Editing an antibody Fv against holo-[acyl-carrier-protein] synthase

The target is bacterial holo-[acyl-carrier-protein] synthase: MIIGIGVDIVNVSRLKASVERFGDRFLKRVFTARELQDCLGNANQFEKLAARFAAKEAVVKAIGIGLRNGITWQDVEVRNDGMGKPEIHSYGKCKQMLHVLSVSRMHVSLSHDTDTAIAMIVLEKKTY

The starting Fv, with its heavy chain (HC) and light chain (LC) each numbered sequentially: VH: DVQLQESGPSLVKPSQTLSLTCSVTGDSVTSYLWSWIRKFPGNRLEYMGFVDSDGEKGYNPSLKSRISITRDTSKNQYYLDLNSVTTEDTATYYCANSVTGYWGQGTLVTVSA VL: DIVLTQSPATLSVTPGNSVSLSCRASQSLGVYLHWYQQKSHESPRLLIKYFALRQSGIPSRFSGSGSGTDFTLSINSVETEDFGMYFCQQSEDSYQTFGGGTKLEIK

Predicted starting complex, target first:
């Protein structure tokens, strides 16, 4: 049973501007070390990071009835599985909220074009 | 285009304060993180510190007791003050945008009696 | 303090040959290793950011590689304009450090 859907759109140039304003400290605050390892050093690094930023926001939106209070950017991590498909790993307050809501699966889809990245999240609850 | 230009004295006496200005053109000083970096005789580079877009600062621990980096948004400038200089502070001083990797031309400062 | 050790200190090469410059860190840097070039009487020029990303306007003969504590700048088919100093820089911590540099000179 689907119990939440979230979508978020991130401007790639605006994300890049945040790095220019605050340096690498911004990246370390928002993204996990694994996400940075996967994205930085590639020609499309800011598109990749923007999609992951959108995913973090989309998770919070998909929870919907909870608050963002206490959820950090580091609580949501985008990884690729063995097939290269994106998946979400949750930590901290985000993980607690997903458990309270009885979420059994989280689906993610990422896309980017030109200066825009998008992420979509679907939360499922197990049905008996 | 963002451009950086260092200005200040070329000669400073020991124990005085070295004060340098970086003039920024082509964009606002509040749009970027800004750094001071110096190059000693013998080609050794030393990162001195930064000021970010919100005015937060970070300094090289070896300089922390002597260094101050400030900015003036109305003049579109940022500054280096280095207290209690010695002859070991003789170097070419650069202002830089640490993210884009663009540097000013550099200014040689000699510390001697 | 993160120490960056560059080797060799000087590298003599005939134009047309390929070279590799080494930077070794005292602790893991993740992706936060960058490469600069500085020619005589010029300001430093950023070549490679985040260990491997060649910056706009940098010729394709420059490439960066490495991981953890060991990083390499490679120049395929050195040209006469490539002679000068090369520095690695880390941004893993809040204050950054540079390597001692490698001088690339004509053989």
């Amino acid at each position: 049973m689907i119990i939440g859907i979230g979508v978020d759109i991130v401007n790639v140039s605006r994300l890049k501007a945040s790095v220019e304003r605050f340096g690498d400290r911004f990246l370390k605050r928002v993204f996990t070390a694994r996400e940075l390892q996967d994205c930085l050093g590639n020609a499309n690094q800011f598109e990749k990071l923007a999609a992951r930023f959108a995913a973090k926001e989309a998770v919070v939106k998909a929870i919907g009835i909870g608050l963002r209070n206490g959820i950090t950017w580091q609580d949501v991590e985008v990884r690729n599985d063995g097939m290269g498909k994106p998946e979400i790993h949750s930590y901290g307050k985000c993980k607690q909220m997903l458990h309270v809501l009885s979420v059994s699966r989280m689906h993610v889809s990422l896309s980017h074009d030109t200066d825009t990245a998008i992420a979509m999240i679907v939360l499922e609850k197990k049905t008996y | 285009d963002v451009q950086l230009q260092e200005s200040g004295p070329s000669l400073v006496k020991p124990s005085q304060t070295l004060s340098l200005t970086c003039s920024v053109t082509g964009d606002s000083v509040t749009s970027y993180l800004w750094s001071w970096i110096r190059k000693f005789p013998g080609n050794r580079l030393e990162y001195m510190g930064f000021v970010d877009s919100d005015g937060e600062k970070g300094y090289n621990p070896s300089l922390k007791s002597r260094i101050s980096i400030t900015r003036d948004t109305s003049k579109n400038q940022y500054y280096l003050d280095l207290n209690s200089v010695t002859t070991e502070d003789t170097a070419t001083y650069y202002c830089a945008n640490s993210v884009t990797g663009y540097w000013g031309q550099g200014t040689l400062v000699t510390v001697s009696a | 303090d993160i120490v960056l050790t560059q080797s060799p200190a000087t590298l003599s090469v005939t134009p047309g040959n390929s070279v590799s410059l080494s930077c070794r860190a005292s602790q893991s840097l993740g992706v936060y290793l960058h490469w600069y070039q500085q020619k005589s009487h010029e300001s430093p020029r950023l070549l490679i950011k985040y260990f491997a990303l060649r910056q706009s306007g940098i010729p394709s003969r420059f490439s960066g590689s490495g991981s953890g504590t060991d990083f390499t700048l490679s120049i395929n088919s050195v040209e006469t304009e490539d002679f000068g100093m090369y520095f690695c820089q880390q941004s893993e911590d809040s204050y950054q450090t540079f390597g001692g540099g490698t001088k690339l000179e004509i053989k």

Every structure and binding outcome here comes from computation rather than experiment.

The first candidate is HC W34L, and all told, it is predicted to bind more strongly than the start. Neither the tryptophan nor the smaller leucine in this CDR-H1 position keeps steady contact with the target, so the contacts don't explain the gain. The edit is carried forward.

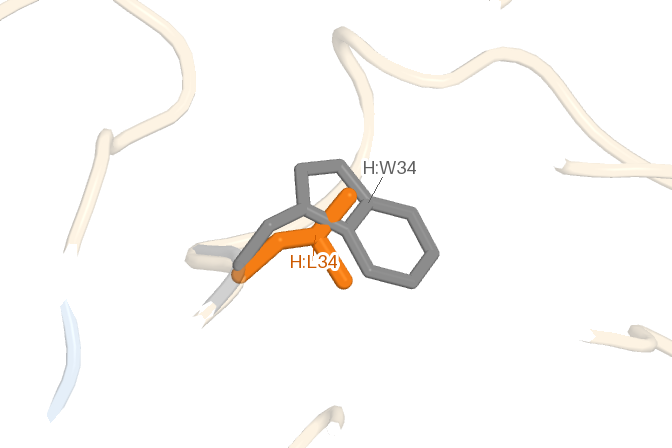
HC W34L, with no target residue near enough to draw; close-ups show old side chains in gray, new ones in orange and target residues in blue. Here and below, any dashes link polar atoms that lie close in one sampled model; the text goes by what most predictions agree on, which may be fewer bonds.

With HC L33G/F50M/S53I and LC A52D, predicted association falls far below that of the best design so far. No reliable pose emerges. Previously, HC L33 and S53 lay against target F22, and HC F50 against target R25. Removing the leucine side chain or putting a branched one at HC 53 could spoil that fit, but the edits can't be separated.

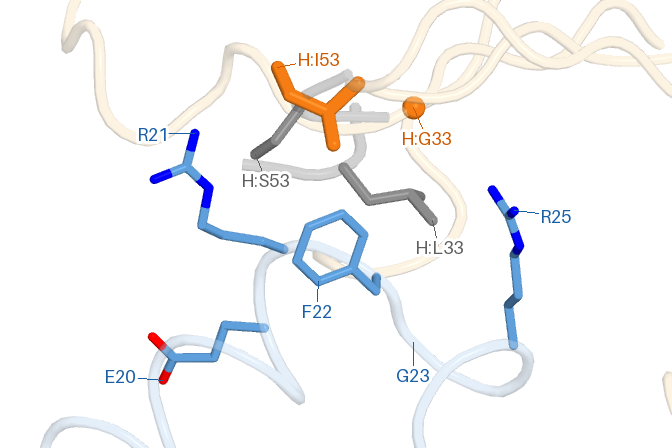
HC S53I and L33G beside target E20, R21, F22, G23 and R25.

Next is LC G30T/F51I/E92Q, and the computed verdict is a weaker binder. LC T30 gains contact with target Q37, and LC Q92 keeps the backbone hydrogen bond to target K28. However, LC I51 gives up a faint contact with target L40, and LC Y32 loses its packing there too. Poorer coverage of that leucine may be the cost.

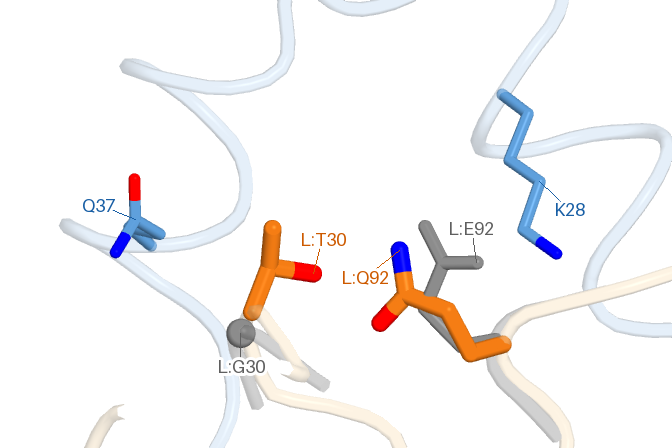
LC E92Q and G30T with target K28 and Q37.

With HC Y32L/S53R and LC E92L, the modelled interaction suffers badly. The complex has no trustworthy pose to inspect. HC S53, in CDR-H2, had been close enough to form a backbone hydrogen bond with target R21. An arginine there could bring both crowding and charge repulsion, though the other edits may contribute.

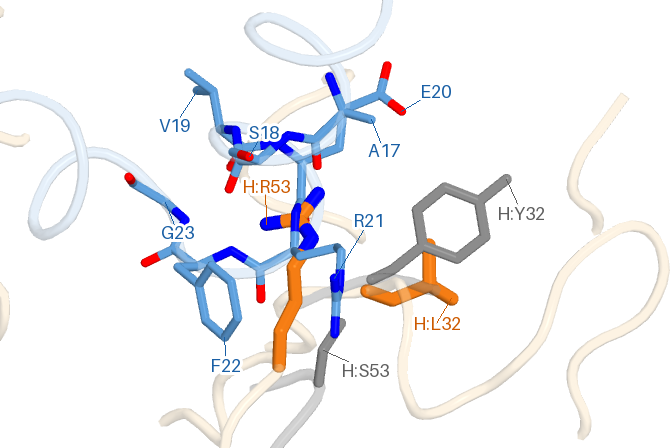
HC S53R and Y32L laid onto the earlier design's pose, near target E20, R21 and F22.

HC S31R/S53G with LC A52K/E92F is expected to strengthen the complex. HC G53 loses the serine's packing but adds backbone hydrogen bonding to target R21, which HC T30 now also bonds to. This suggests that a small residue lets the backbone settle in, consistent with the isoleucine and arginine results. HC R31 only grazes the target, LC K52 rests against target G41, and LC F92 keeps the bond to target K28. All four edits are kept, with the credit shared.

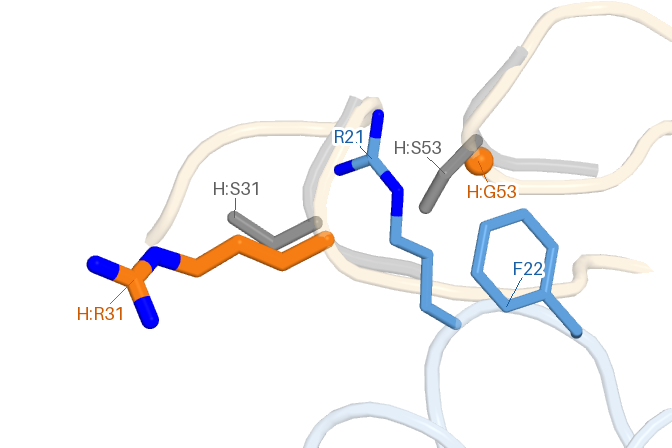
HC S53G and S31R beside target R21 and F22.

For HC Y32H/L33Y with LC Y32F/F51G, predicted binding resembles that of the best design so far. LC F32 adds target L36 to its contacts, and HC Y33 reaches target G23. Meanwhile, HC H32 eases away from target E20, and some backbone bonding to target R21 and K28 disappears. Gains and losses may cancel, and the edits are set aside.

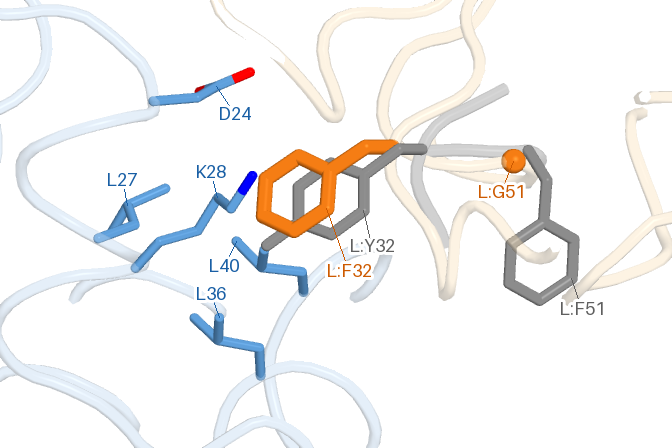
LC Y32F and F51G, with target D24, L27, K28, L36 and L40.

All told, HC Y32H/L33F with LC S91T is predicted to bind more weakly. The HC changes resemble the previous candidate's, with an aromatic ring against target F22 and G23 and less bonding to target R21. LC T91 retains the serine's hydrogen bonds to target D24 and K28. Its extra methyl might fit poorly, but the contacts reveal no clear cause.

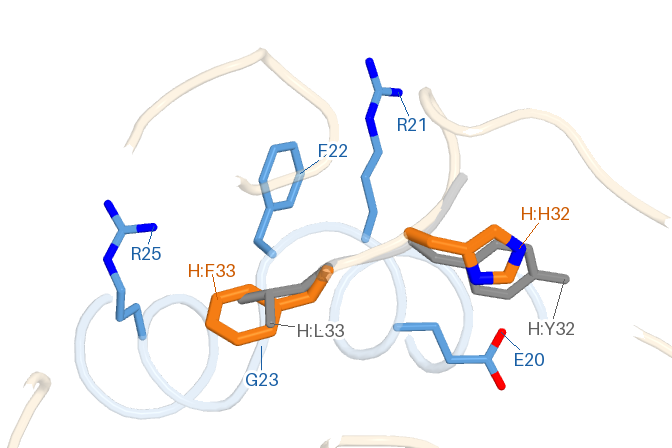
HC L33F and Y32H along target E20, R21, F22, G23 and R25.

For the binder carrying HC R31N/F50N and LC Y50M, computed association is heavily disfavored. No dependable pose is found. LC Y50, in CDR-L2, had hydrogen bonded to target D24 while lying against target L40 and Q45. Methionine offers neither the hydroxyl nor the flat ring, making it a plausible cause, although HC 50 also loses its ring.

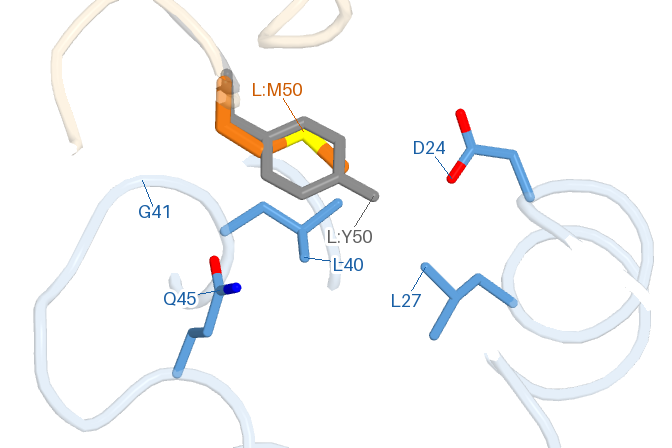
LC Y50M laid onto the earlier design's pose, among target D24, L27, L40, G41 and Q45.

HC Y32H with LC Y32F/S94D earns a predicted verdict of improved binding. LC S94, in CDR-L3, had no steady contact, whereas the aspartate forms a salt bridge with target R25. LC F32 again reaches target L36, while HC H32 only skims target E20 and R21. Both position 32 edits appeared in an earlier neutral candidate, so the new charge pair is an attractive explanation, though it is not isolated. All three edits carry forward.

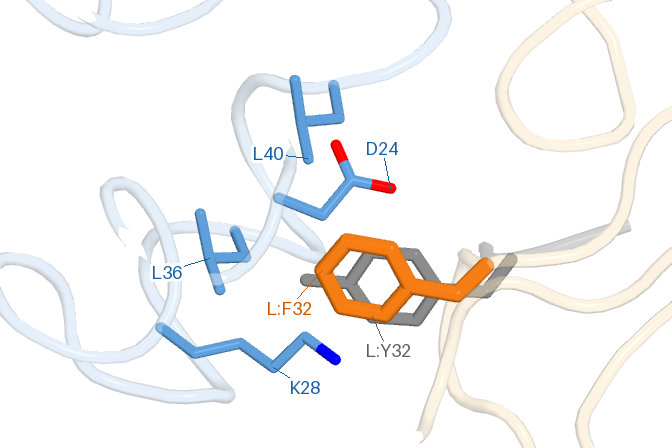
LC Y32F against target D24, K28, L36 and L40.

With LC Y50D/F51L/L53D, the predicted interaction suffers greatly. LC D50 replaces the hydrogen bond to target D24 with a nearby like charge, and LC V31 and F32 lose contact with target L40. New hydrogen bonds, from LC D53 to target Q45 and LC K52 to target N42, apparently cannot offset the repulsion and lost packing.

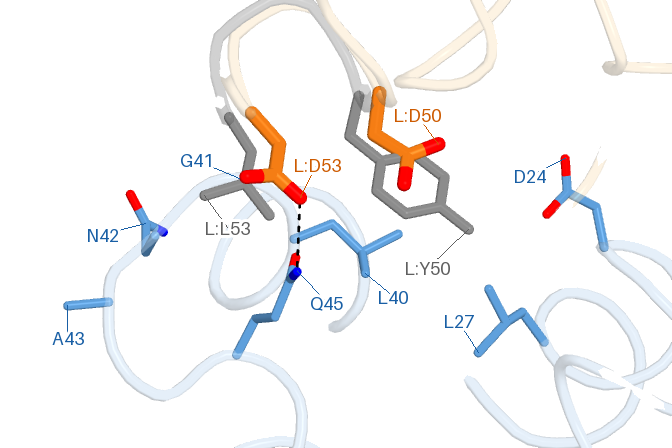
LC Y50D and L53D with target D24, L40, G41, N42 and Q45.

HC T30D/H32Y with LC F92A is expected to leave the complex about as stable as the best design so far. HC Y32 regains contact with target E20, and backbone bonding to target R21 shifts from HC R31 toward HC L33 and G53. HC D30 and LC A92 preserve their backbone bonds to target R21 and K28, which may explain why those side chains can change. The edits are not kept.

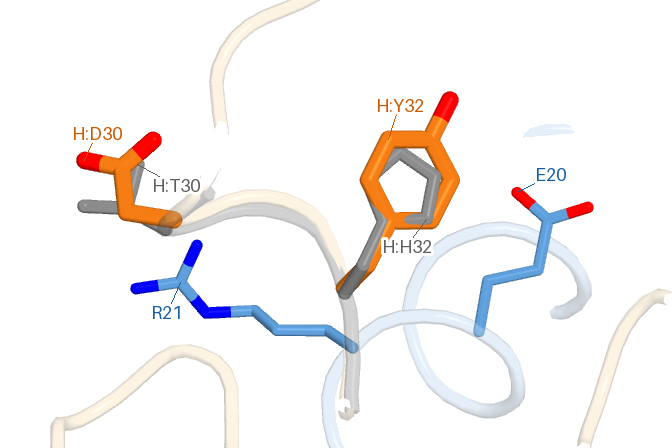
HC H32Y and T30D beside target E20 and R21.

For HC D52S with LC F32I/H34S/Y50R, modelled binding trails the best design so far by a wide margin. LC R50 forms a salt bridge with target D24 but loses the tyrosine's packing there and on target Q45. LC I32 no longer reaches target K28 or L36. HC S52 gives up its salt bridge to target R25, though HC E56 gains one. Complementary charge seems a poor substitute for the LC aromatic rings.

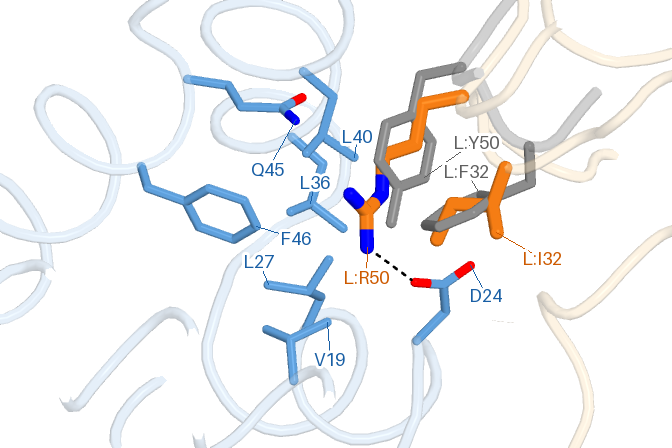
LC Y50R and F32I among target D24, L27, L36, L40 and Q45.

All told, HC R31D is predicted to bind about as well as the best design so far, and is not adopted. The aspartate keeps the arginine's backbone hydrogen bond with target R21. Since this single edit reverses the charge to little effect, the CDR-H1 position probably contributes mainly through its backbone.

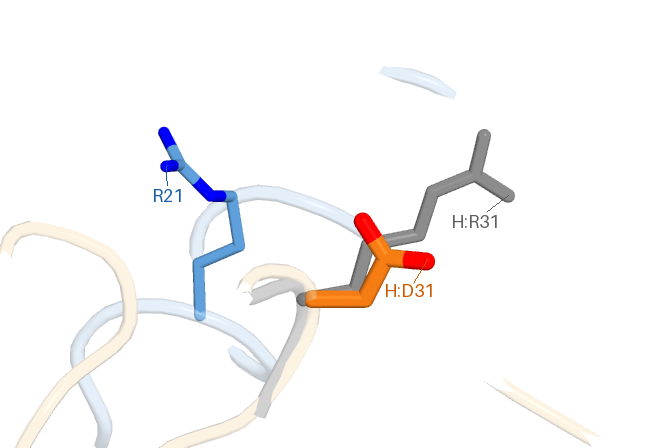
HC R31D next to target R21.

For the binder carrying HC R31K/L33Y/D54A/K57V, computed association is on par with the best design so far, which stays in place. HC A54 loses the salt bridge to target R21, and HC K31 loses the backbone bond to it. HC Y33 adds contact with target G23, while HC 57 remains uninvolved. Either the tyrosine compensates or the lost interactions are worth little.

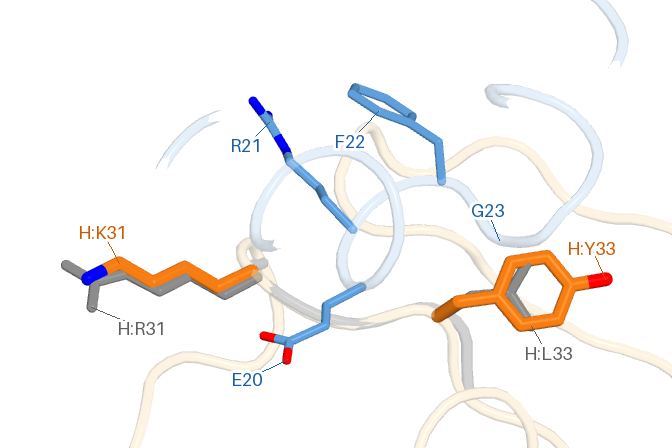
HC L33Y and R31K with target E20, R21, F22 and G23.

HC D54N comes next, and the predicted verdict is an equivalent binder. The asparagine still lies against target F22 and trades the salt bridge with target R21 for a hydrogen bond. This CDR-H2 position therefore appears not to need a charge. The best design so far keeps its aspartate.

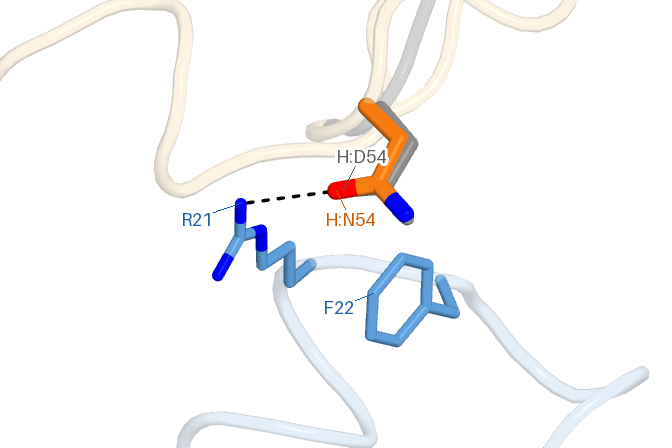
HC D54N beside target R21 and F22.

With HC T30D/F50N/D52S/T100N, the modelled interaction is essentially unaffected, and nothing is carried forward. Packing and the HC 52 salt bridge are lost at target R25, as is the HC D54 salt bridge to target R21. HC N100, in CDR-H3, gains a hydrogen bond to target E20, which may compensate. Because HC F50N and D52S are tolerated here, their earlier poor showings more likely came from the accompanying LC edits.

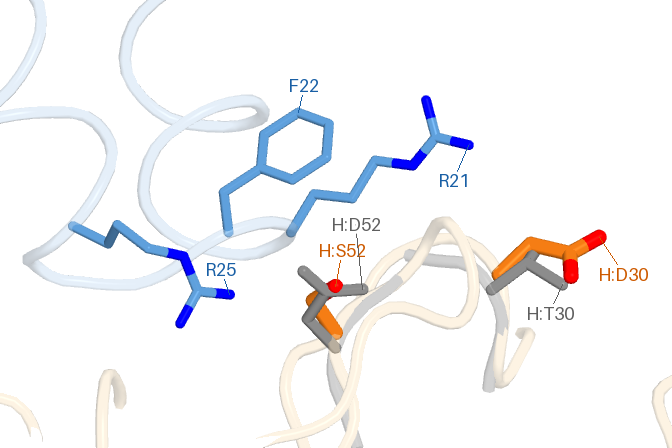
HC D52S and T30D with target R21, F22 and R25.

LC V31S/Y50V/F51L is expected to weaken the complex substantially. LC V50 still touches target L40 but loses target D24 and Q45, while LC S31 loses target Q37. The LC S91 backbone bond to target K28 also disappears. Valine is probably too short to do the tyrosine's work, and it cannot supply the side-chain hydrogen bond.

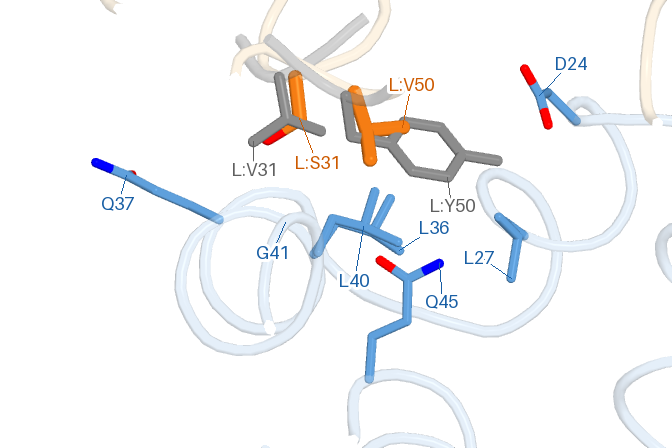
LC Y50V and V31S with target D24, Q37, L40 and Q45.

The best design overall carries HC S31R/Y32H/W34L/S53G and LC Y32F/A52K/E92F/S94D. It is predicted to bind far better than the start, with a confidently modelled interface.

Its sequence is: VH: DVQLQESGPSLVKPSQTLSLTCSVTGDSVTRHLLSWIRKFPGNRLEYMGFVDGDGEKGYNPSLKSRISITRDTSKNQYYLDLNSVTTEDTATYYCANSVTGYWGQGTLVTVSA VL: DIVLTQSPATLSVTPGNSVSLSCRASQSLGVFLHWYQQKSHESPRLLIKYFKLRQSGIPSRFSGSGSGTDFTLSINSVETEDFGMYFCQQSFDDYQTFGGGTKLEIK

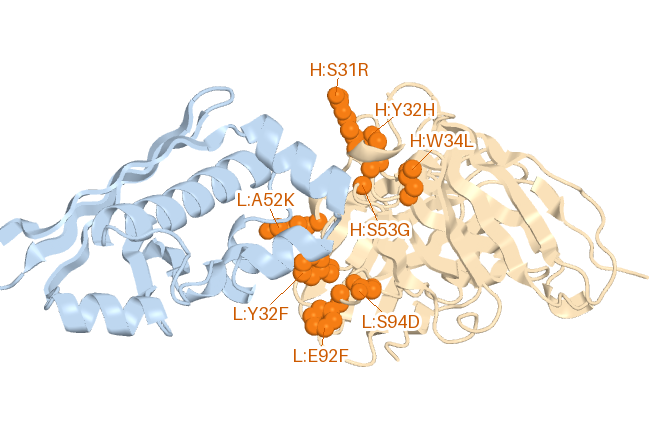
The final complex, with the target in pale blue, the binder in pale orange and side chains that differ from the start as orange spheres.

The predictions favor aromatic LC side chains over the target surface around D24, L36 and L40. The strongest case is LC Y50, which combines a hydrogen bond to target D24 with broad packing. Every candidate replacing it, whether with methionine, aspartate, arginine or valine, fares far worse in the models, though each also carries other edits. Beside it, the favored design has phenylalanine at LC 32, valine at LC 31 against target Q37 and L40, serine at LC 91 bonding to target D24 and K28, and aspartate at LC 94 facing target R25.

Along target E20, R21 and F22, the predictions favor close backbone hydrogen bonding, with glycine at HC 53 and leucine or tyrosine at HC 33 to cover target F22. Leucine is preferred to tryptophan at HC 34, for reasons the contacts don't show. There is more freedom at HC 30, 31 and 54 and at LC 92, and the individual HC salt bridges look dispensable. The changes to avoid, on these predictions, are bulk at HC 53, glycine at HC 33, negative charge next to target D24 and loss of the rings at LC 32 and 50.